Client: My target is a DUF559 domain-containing protein from Paenibacillus sp. GSMTC-2017, and I have a 91-residue minibinder for it.

The target sequence: MFESEFQKYVESQKKNAKGRRLELLEKDLTGEEKLFKEVLWPVFQTFDGFIMQYEMVSITGITMYIDAFYEPLAIAFESEGFIAHAENISRDRFDFERSRIRTMASKGYIYYPITWDELSKKAESCRSSLYAYLGKYIGISHKDLSEECD

The starting binder: PPNLTPEEQAIVDRLSVEADALIAELDALLAEAKAAGMDPKIRHQFWLELGRHKLARRLLIDVFRLVPSARRLVRDLRRGIRRARRARAAQ

Backbone model:
């Protein structure tokens, strides 16, 4: 069920992709697939509103890509592999990751990272945390949607 | 949220049915807005708002605020469609 729907969604994302974004979508999407399978799909129950490998450009002109961007709420979901950080993280890599977070902040995006270990070992906790977050965030986003009498 | 009484649950169920109907109407109105030639940027804003309403409905969050909000969105989108049609007719 999920696997076939995810593949259809990936193909739909590739249709509208060019250049570097298309290259990224054609590469290994194991992290993104796990992120959707364990957390995003169970919670959102749709792929609508998500853009995979969403392009953003930093103030200094560097192009970066967000794993899964939920456009209606501007949430940047990121899956983070511990293996890349477990060996020998360079100072340049560390700085670059900080610059990604600042770029998201400058665009008003909400940075929402979930690690591979969390997806593997604590998926239910991740779903619960996301449910709670969305409940508060949606309410805040709709201030002017309350009835006049309230 | 706390456990609901049977009476409270019946109200929530009724509002949920109305919310589903309003969301379906919004989907149809967005198609109508495209056909009417509504500015794509404005249509996209309505699509984002609809996405937020669909999410709140799926999560059963703020159902008492969801229905009035969705009704307002329907009214605004219908008004936008009328404006787009008048602008096209004036060309």
């Amino acid at each position: 069920m999920f696997e076939s729907e995810f593949q259809k969604y990936v193909e739909s994302q590739k249709k509208n992709a060019k250049g570097r974004r298309l290259e990224l979508l054609e590469k290994d999407l194991t992290g993104e697939e796990k992120l959707f399978k364990e957390v995003l799909w169970p919670v959102f129950q749709t792929f609508d509103g998500f853009i995979m490998q969403y392009e953003m450009v930093s103030i200094t002109g560097i192009t970066m890509y967000i794993d899964a961007f939920y456009e209606p709420l501007a949430i940047a979901f990121e899956s983070e592999g511990f293996i890349a950080h477990a060996e020998n993280i360079s100072r340049d890599r560390f700085d670059f990751e900080r610059s990604r977070i600042r770029t998201m902040a400058s665009k008003g995006y909400i940075y929402y990272p979930i690690t591979w270990d969390e997806l593997s070992k604590k998926a239910e906790s991740c779903r619960s945390s996301l449910y709670a977050y969305l409940g508060k965030y949606i309410g805040i986003s709709h201030k002017d949607l309350s009835e006049e009498c309230d | 949220p706390p456990n609901l009484t049977p009476e409270e649950q019946a109200i929530v169920d009724r509002l949920s049915v109305e919310a589903d109907a309003l969301i379906a109407e919004l989907d149809a109105l967005l198609a109508e807005a495209k056909a009417a030639g509504m500015d794509p940027k404005i249509r996209h804003q309505f699509w984002l708002e609809l996405g937020r309403h669909k999410l709140a409905r799926r999560l059963l969050i703020d159902v008492f605020r969801l229905v009035p909000s969705a009704r307002r969105l329907v009214r605004d989108l219908r008004r936008g469609i009328r404006r787009a049609r008048r602008a096209r007719a004036a060309q």

What is the site like?

Consultant: It combines nonpolar target residues, including Phe44, Tyr70, Pro72, Leu134 and Ile138, with the acidic Asp48 and Glu71. The binder starts out facing it mainly with its second helix. All structures and binding effects here are computed by a structure prediction model, not measured in a laboratory. Each candidate is compared with the parent, the best design so far.

Client: The first candidate is L55R. In the binder's second helix, Leu55 rests against the target's Phe44, Tyr70, Leu134 and Ile138. What happens?

Consultant: Predicted binding is greatly reduced, and the parent stays. The binder can no longer be placed with confidence, so there are no reliable new contacts. Burying a charge among those hydrophobic side chains is probably too costly.

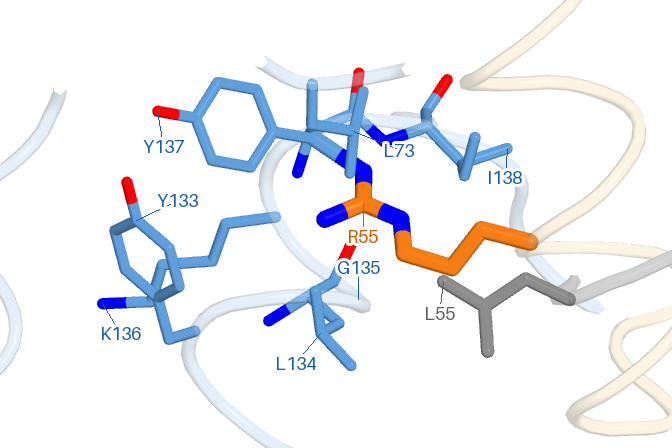
L55R, with the old side chain in gray, the new one in orange, and target residues including Leu73, Leu134 and Ile138 in blue. Dashes in these pictures mark polar contacts in a single prediction; only those that persist from model to model count as bonds in the text.

Client: What about G51R? Gly51, on the same helix, only grazes the target's Tyr70 and Pro72.

Consultant: The modelled interaction gets stronger, making this the parent. Arg51 lies against the target's Pro72 and forms a salt bridge with Asp48, while binder Arg58 shifts from target Thr46 to Gln45. The gain need not come from charge: a side chain fills space that glycine leaves empty, and may also steady the helix.

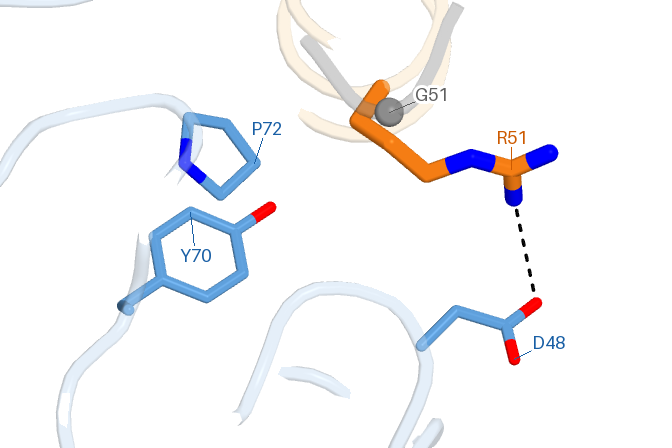
G51R beside target residues Asp48, Tyr70 and Pro72.

Client: Next is A28E/E49A/R72N. Ala28 in the first helix and Arg72 in the third have no lasting target contact, and Glu49 in the second just brushes the target's Ser141, Lys143 and Leu145.

Consultant: This candidate comes out ahead in the prediction, and all three edits carry forward. Glu28 and Ala49 make no consistent contact, and Asn72 only skims the target's His142. These contacts don't explain the gain, and no single edit can take the credit.

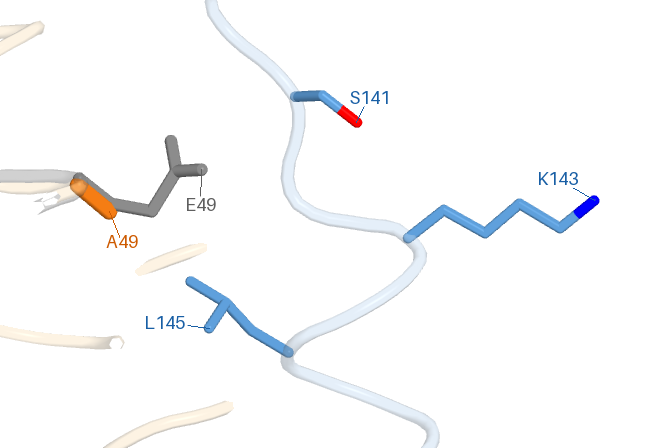
E49A with target residues Ser141, Lys143 and Leu145.

Client: How does L55M fare? In this parent, Leu55 sits against the target's Phe44, Tyr70 and Ile138.

Consultant: Predicted affinity is far lower, so leucine stays. No dependable bound arrangement emerges. Since methionine is also nonpolar, hydrophobicity alone seems insufficient. The patch may need leucine's shorter, branched shape, which both methionine and arginine lack.

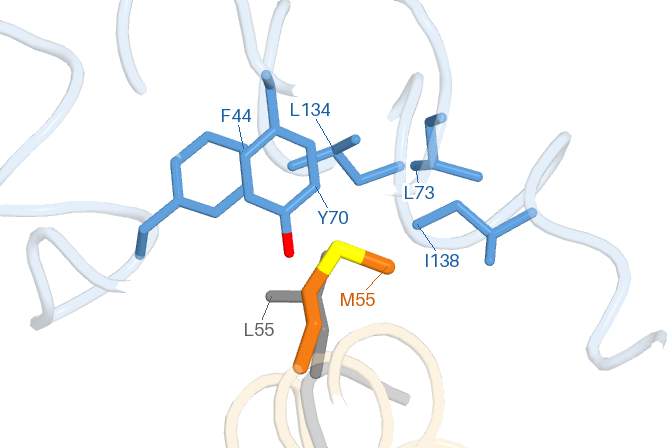
L55M among target residues Phe44, Tyr70, Leu73, Leu134 and Ile138.

Client: And R51Q? Arg51 touches the target's Pro72 and pairs with its Asp48.

Consultant: Predicted binding is improved, and Gln51 joins the parent. It keeps the Pro72 contact without the salt bridge. Elsewhere, the backbone of binder Leu59 gains a hydrogen bond to target Tyr131, and binder Arg58 stops leaning on target Phe44 and Gln45. Arginine and glutamine both reach Pro72, which suggests that this packing matters more than the charge pair.

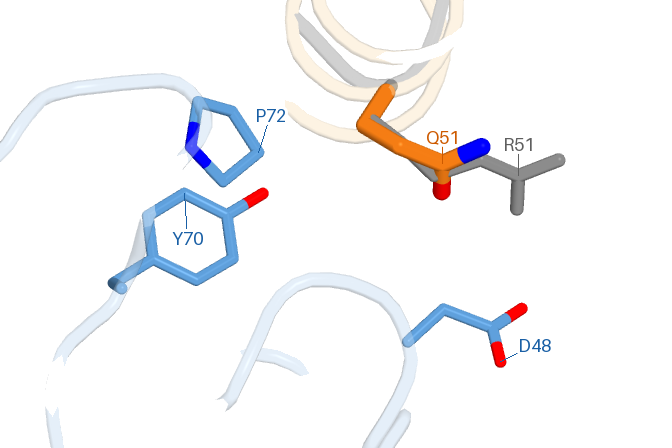
R51Q near target residues Asp48, Tyr70 and Pro72.

Client: R79Y changes the third helix, where Arg79 has a salt bridge to the target's Asp144. What does that do?

Consultant: Predicted binding is essentially unchanged, and the parent is kept. Tyr79 lies along the target's Ser146, Cys149 and Asp150, hydrogen bonding to Asp150. Binder Ala56 and Asp62 also pick up target Ile140, and binder Ile61 reaches target Leu134. The new contacts may simply offset the lost salt bridge.

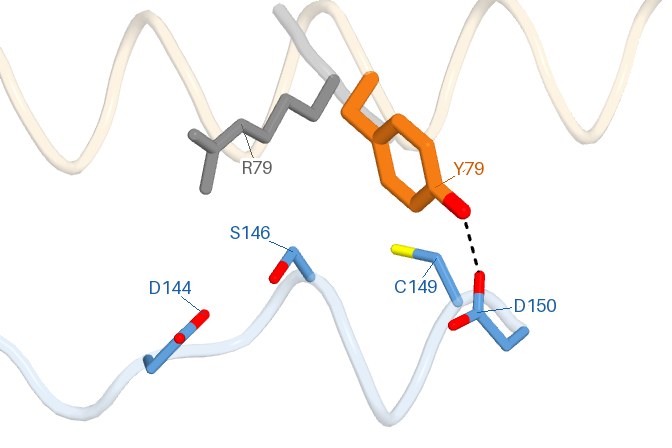
R79Y with target residues Asp144, Ser146, Cys149 and Asp150.

Client: Then comes H44Y/S69T/G80T. His44, in the second helix, touches and hydrogen bonds to the target's Glu71. In the third, Ser69 touches target Ile140 and bonds to its backbone, while Gly80 hardly reaches target Ser146.

Consultant: The modelled interaction gets much weaker, and none of these edits is kept. Tyr44 still touches and bonds to Glu71, and Thr80 remains marginal. Thr69 stays against Ile140 but loses the hydrogen bond. Binder Ile61, Asp62 and Asn72 gain contacts with target Leu134, Ile140 and His142, respectively. The lost bond might contribute, but this candidate can't separate the three edits.

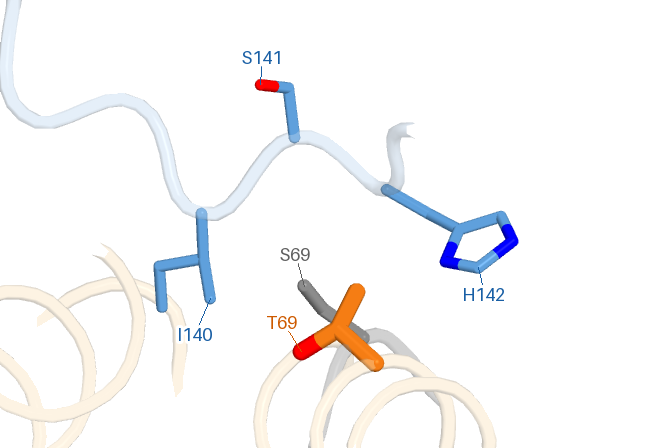
S69T next to target residues Ile140, Ser141 and His142.

Client: What of R83H? Arg83, in the third helix, forms a salt bridge with the target's Glu147 and a hydrogen bond to its Ser146 backbone.

Consultant: It comes out about level in the prediction, so the parent stands. His83 has no stable contact with the target. The arginine's interactions apparently add little, perhaps because water competes well for polar groups near the end of the target chain.

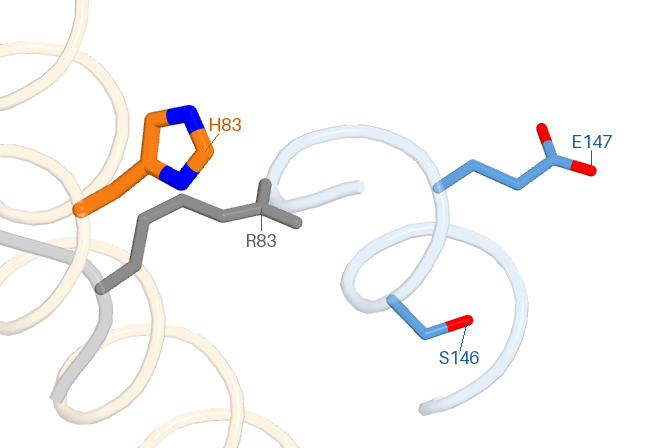
R83H with target residues Ser146 and Glu147.

Client: Now I61L/L73T/D76K. Ile61, in the loop after the second helix, meets the target's Gly135 and Ile138. In the third helix, Leu73 rests on target His142, and Asp76 hydrogen bonds to that histidine while sitting against the like-charged target Asp144.

Consultant: Predicted affinity is about the same, and the edits are dropped. Leu61 keeps isoleucine's partners. Thr73 only brushes the target's Leu145 and Ser146, and Lys76 its Ser146 and Asp150. Relief of the charge repulsion could balance the lost His142 contacts, or those contacts may be worth little.

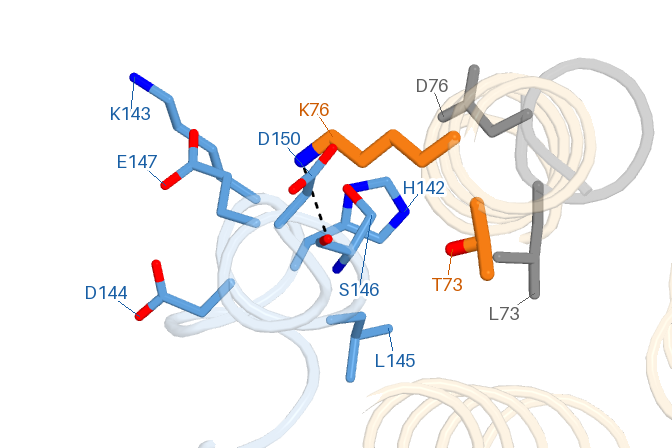
D76K and L73T with target residues including His142, Asp144, Leu145, Ser146 and Asp150.

Client: What does H44Y do alone? The parent's His44 lies against target Glu71 and hydrogen bonds to it.

Consultant: It comes out far behind in the prediction, so histidine stays. Tyr44 keeps both interactions, and binder Trp47 now touches Glu71 too, so the contacts don't account for the loss. The larger ring may fit poorly, or histidine's capacity for positive charge may suit the acidic partner. This edit alone could explain the earlier drop with H44Y/S69T/G80T, though that doesn't clear the other two.

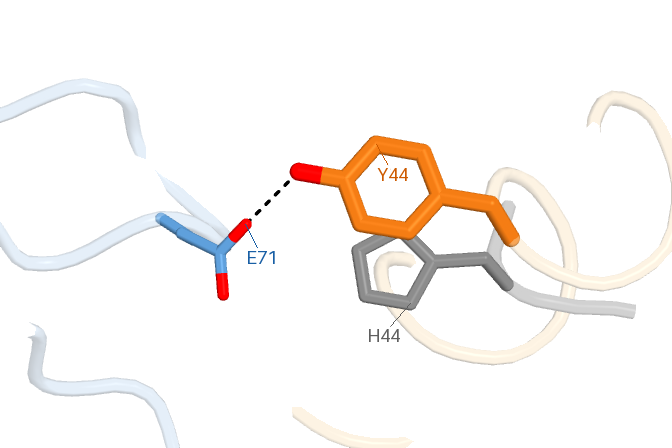
H44Y beside target residue Glu71.

Client: And F46N? Phe46, in the second helix, leans on the target's Leu145.

Consultant: The modelled interaction is about as strong as before, and the parent remains. Asn46 makes no persistent contact, and binder Asp76 no longer has its charge close to target Asp144. The Leu145 contact is probably peripheral, or its loss is balanced by less repulsion.

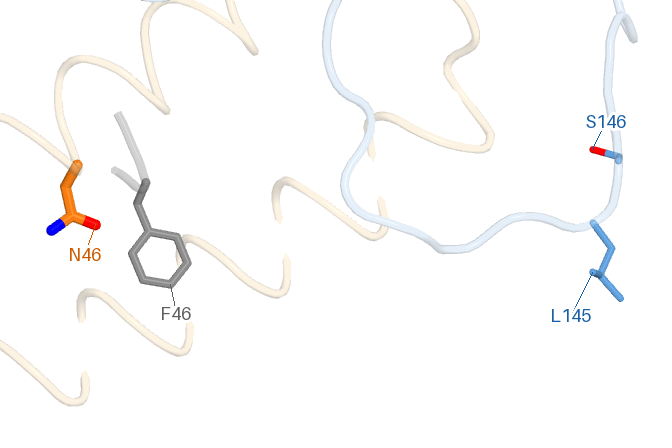
F46N with target residues Leu145 and Ser146.

Client: L55R comes up again, now on the current parent, where Leu55 contacts the target's Phe44, Tyr70 and Ile138. How does it do here?

Consultant: Predicted binding is again sharply reduced, and the edit is discarded. As before, the binder has no trustworthy placement. The edits adopted since then don't appear to make up for a long, charged side chain in this patch.

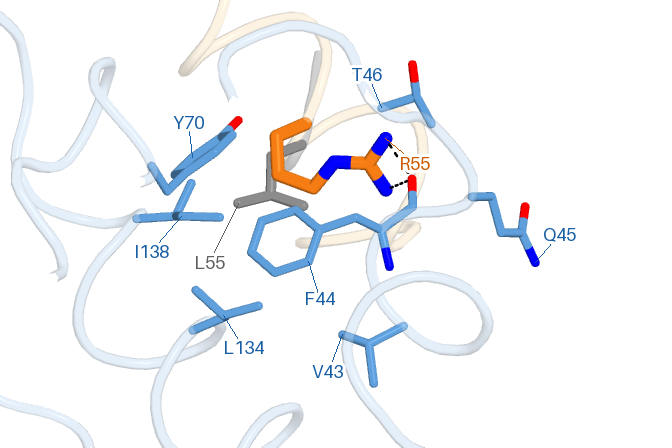
L55R with target residues including Phe44, Tyr70, Leu134 and Ile138.

Client: How about L73Q, replacing the leucine that rests on the target's His142?

Consultant: Predicted affinity is lower, so Leu73 is retained. Gln73 finds no steady partner. Losing the packing against the histidine ring is a plausible cause, but Thr73 also loses it with no net penalty. The edits accompanying threonine may compensate, or glutamine may carry a cost of its own.

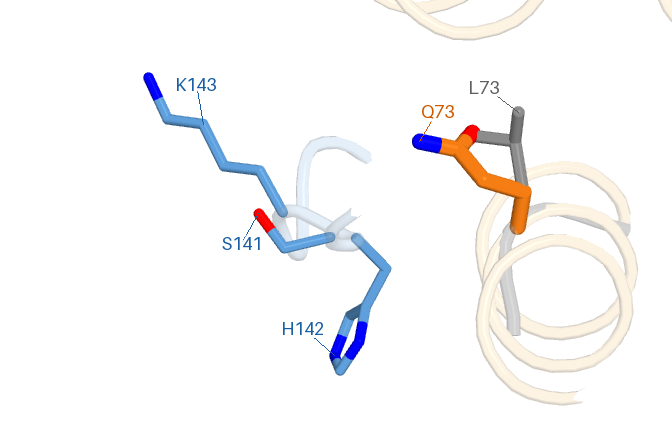
L73Q near target residues Ser141, His142 and Lys143.

Client: Next is H53S/S69A/R79E. His53, in the second helix, and Ser69 each touch the target's Ile140 and hydrogen bond to its backbone. Arg79 pairs with target Asp144.

Consultant: The modelled interaction gets weaker, and the parent holds. Ser53 only grazes the target's His142, Ala69 settles against that histidine, and Glu79 has no regular contact. Letting go of Ile140 is a likely cause, since R79Y gives up the salt bridge at no net cost. Still, tyrosine makes replacement contacts, whereas glutamate could be repelled by this acidic stretch, so the blame stays unassigned.

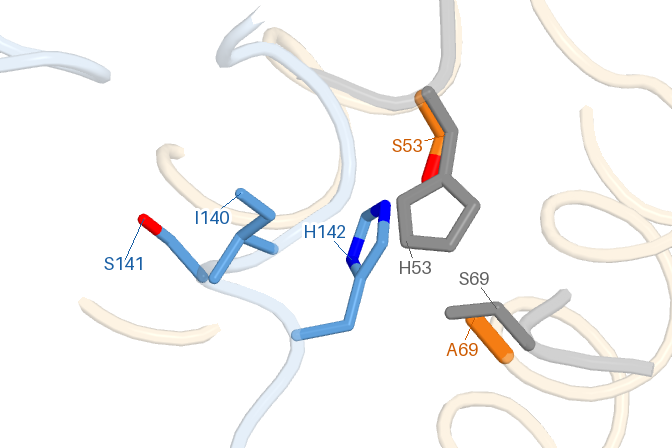
S69A and H53S with target residues Ile140, Ser141 and His142.

Client: What happens with R52P? Arg52, in the second helix, lies over the target's Pro72 and Leu73 and hydrogen bonds to the target backbone at Pro72 and Gly139.

Consultant: Predicted binding is roughly unchanged, and Arg52 stays. Pro52 loses the hydrogen bonds but nestles against the target's Pro72, Leu73 and Ile138, while binder Leu55 trades target Tyr70 for Leu134. Proline usually strains a helix, so the added nonpolar packing may be compensating for that as well as the lost bonds.

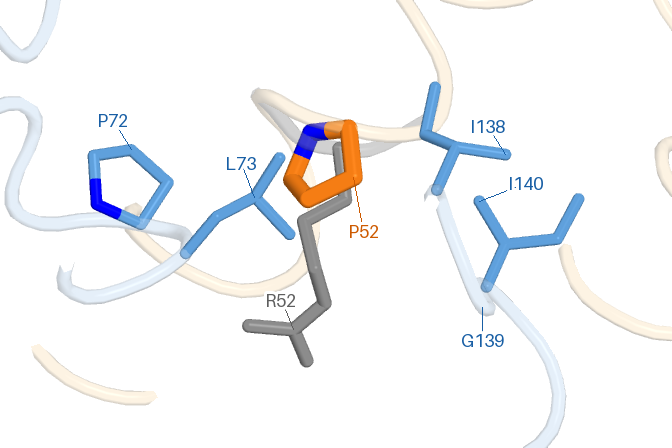
R52P among target residues Pro72, Leu73, Ile138, Gly139 and Ile140.

Client: Which design is best overall?

Consultant: The parent produced by R51Q, which comes out far ahead of the start in the prediction and has a confidently modelled interface. Relative to the start, it carries A28E/E49A/G51Q/R72N.

Its sequence: PPNLTPEEQAIVDRLSVEADALIAELDELLAEAKAAGMDPKIRHQFWLALQRHKLARRLLIDVFRLVPSARNLVRDLRRGIRRARRARAAQ

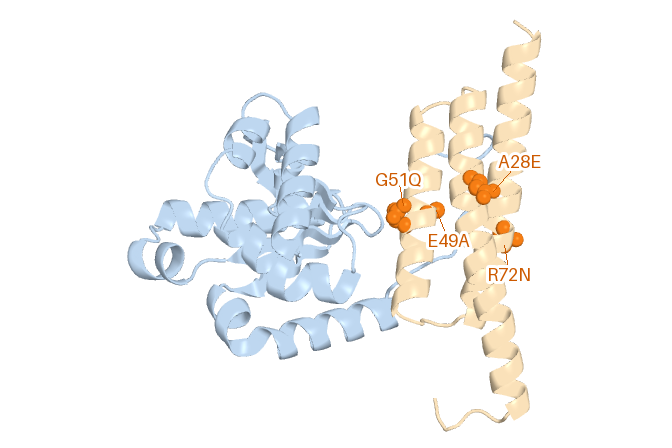
The whole final complex, with the target in pale blue, the binder in pale orange, and side chains that differ from the start as orange spheres.

Client: So what does this target want from a binder?

Consultant: The predictions favor an interface built on the binder's second helix: leucine at 55 against the target's Phe44, Tyr70 and Ile138, histidine at 44 facing Glu71, and a side chain at 51 that reaches Pro72, with glutamine preferred to arginine and both to glycine. Binder Trp47, Leu48 and Leu59 add surrounding packing, though no edit tests them.

Less firmly, they favor holding the target's loop around Ile140 and His142, through backbone hydrogen bonds from binder His53 and Ser69 and nonpolar contact from binder Leu73. Binder positions 46, 52, 79 and 83 each tolerate a very different side chain, and no salt bridge tested appears essential. The predictions argue most strongly against arginine or methionine at 55 and tyrosine at 44, and also against glutamine at 73 and the combination H53S/S69A/R79E.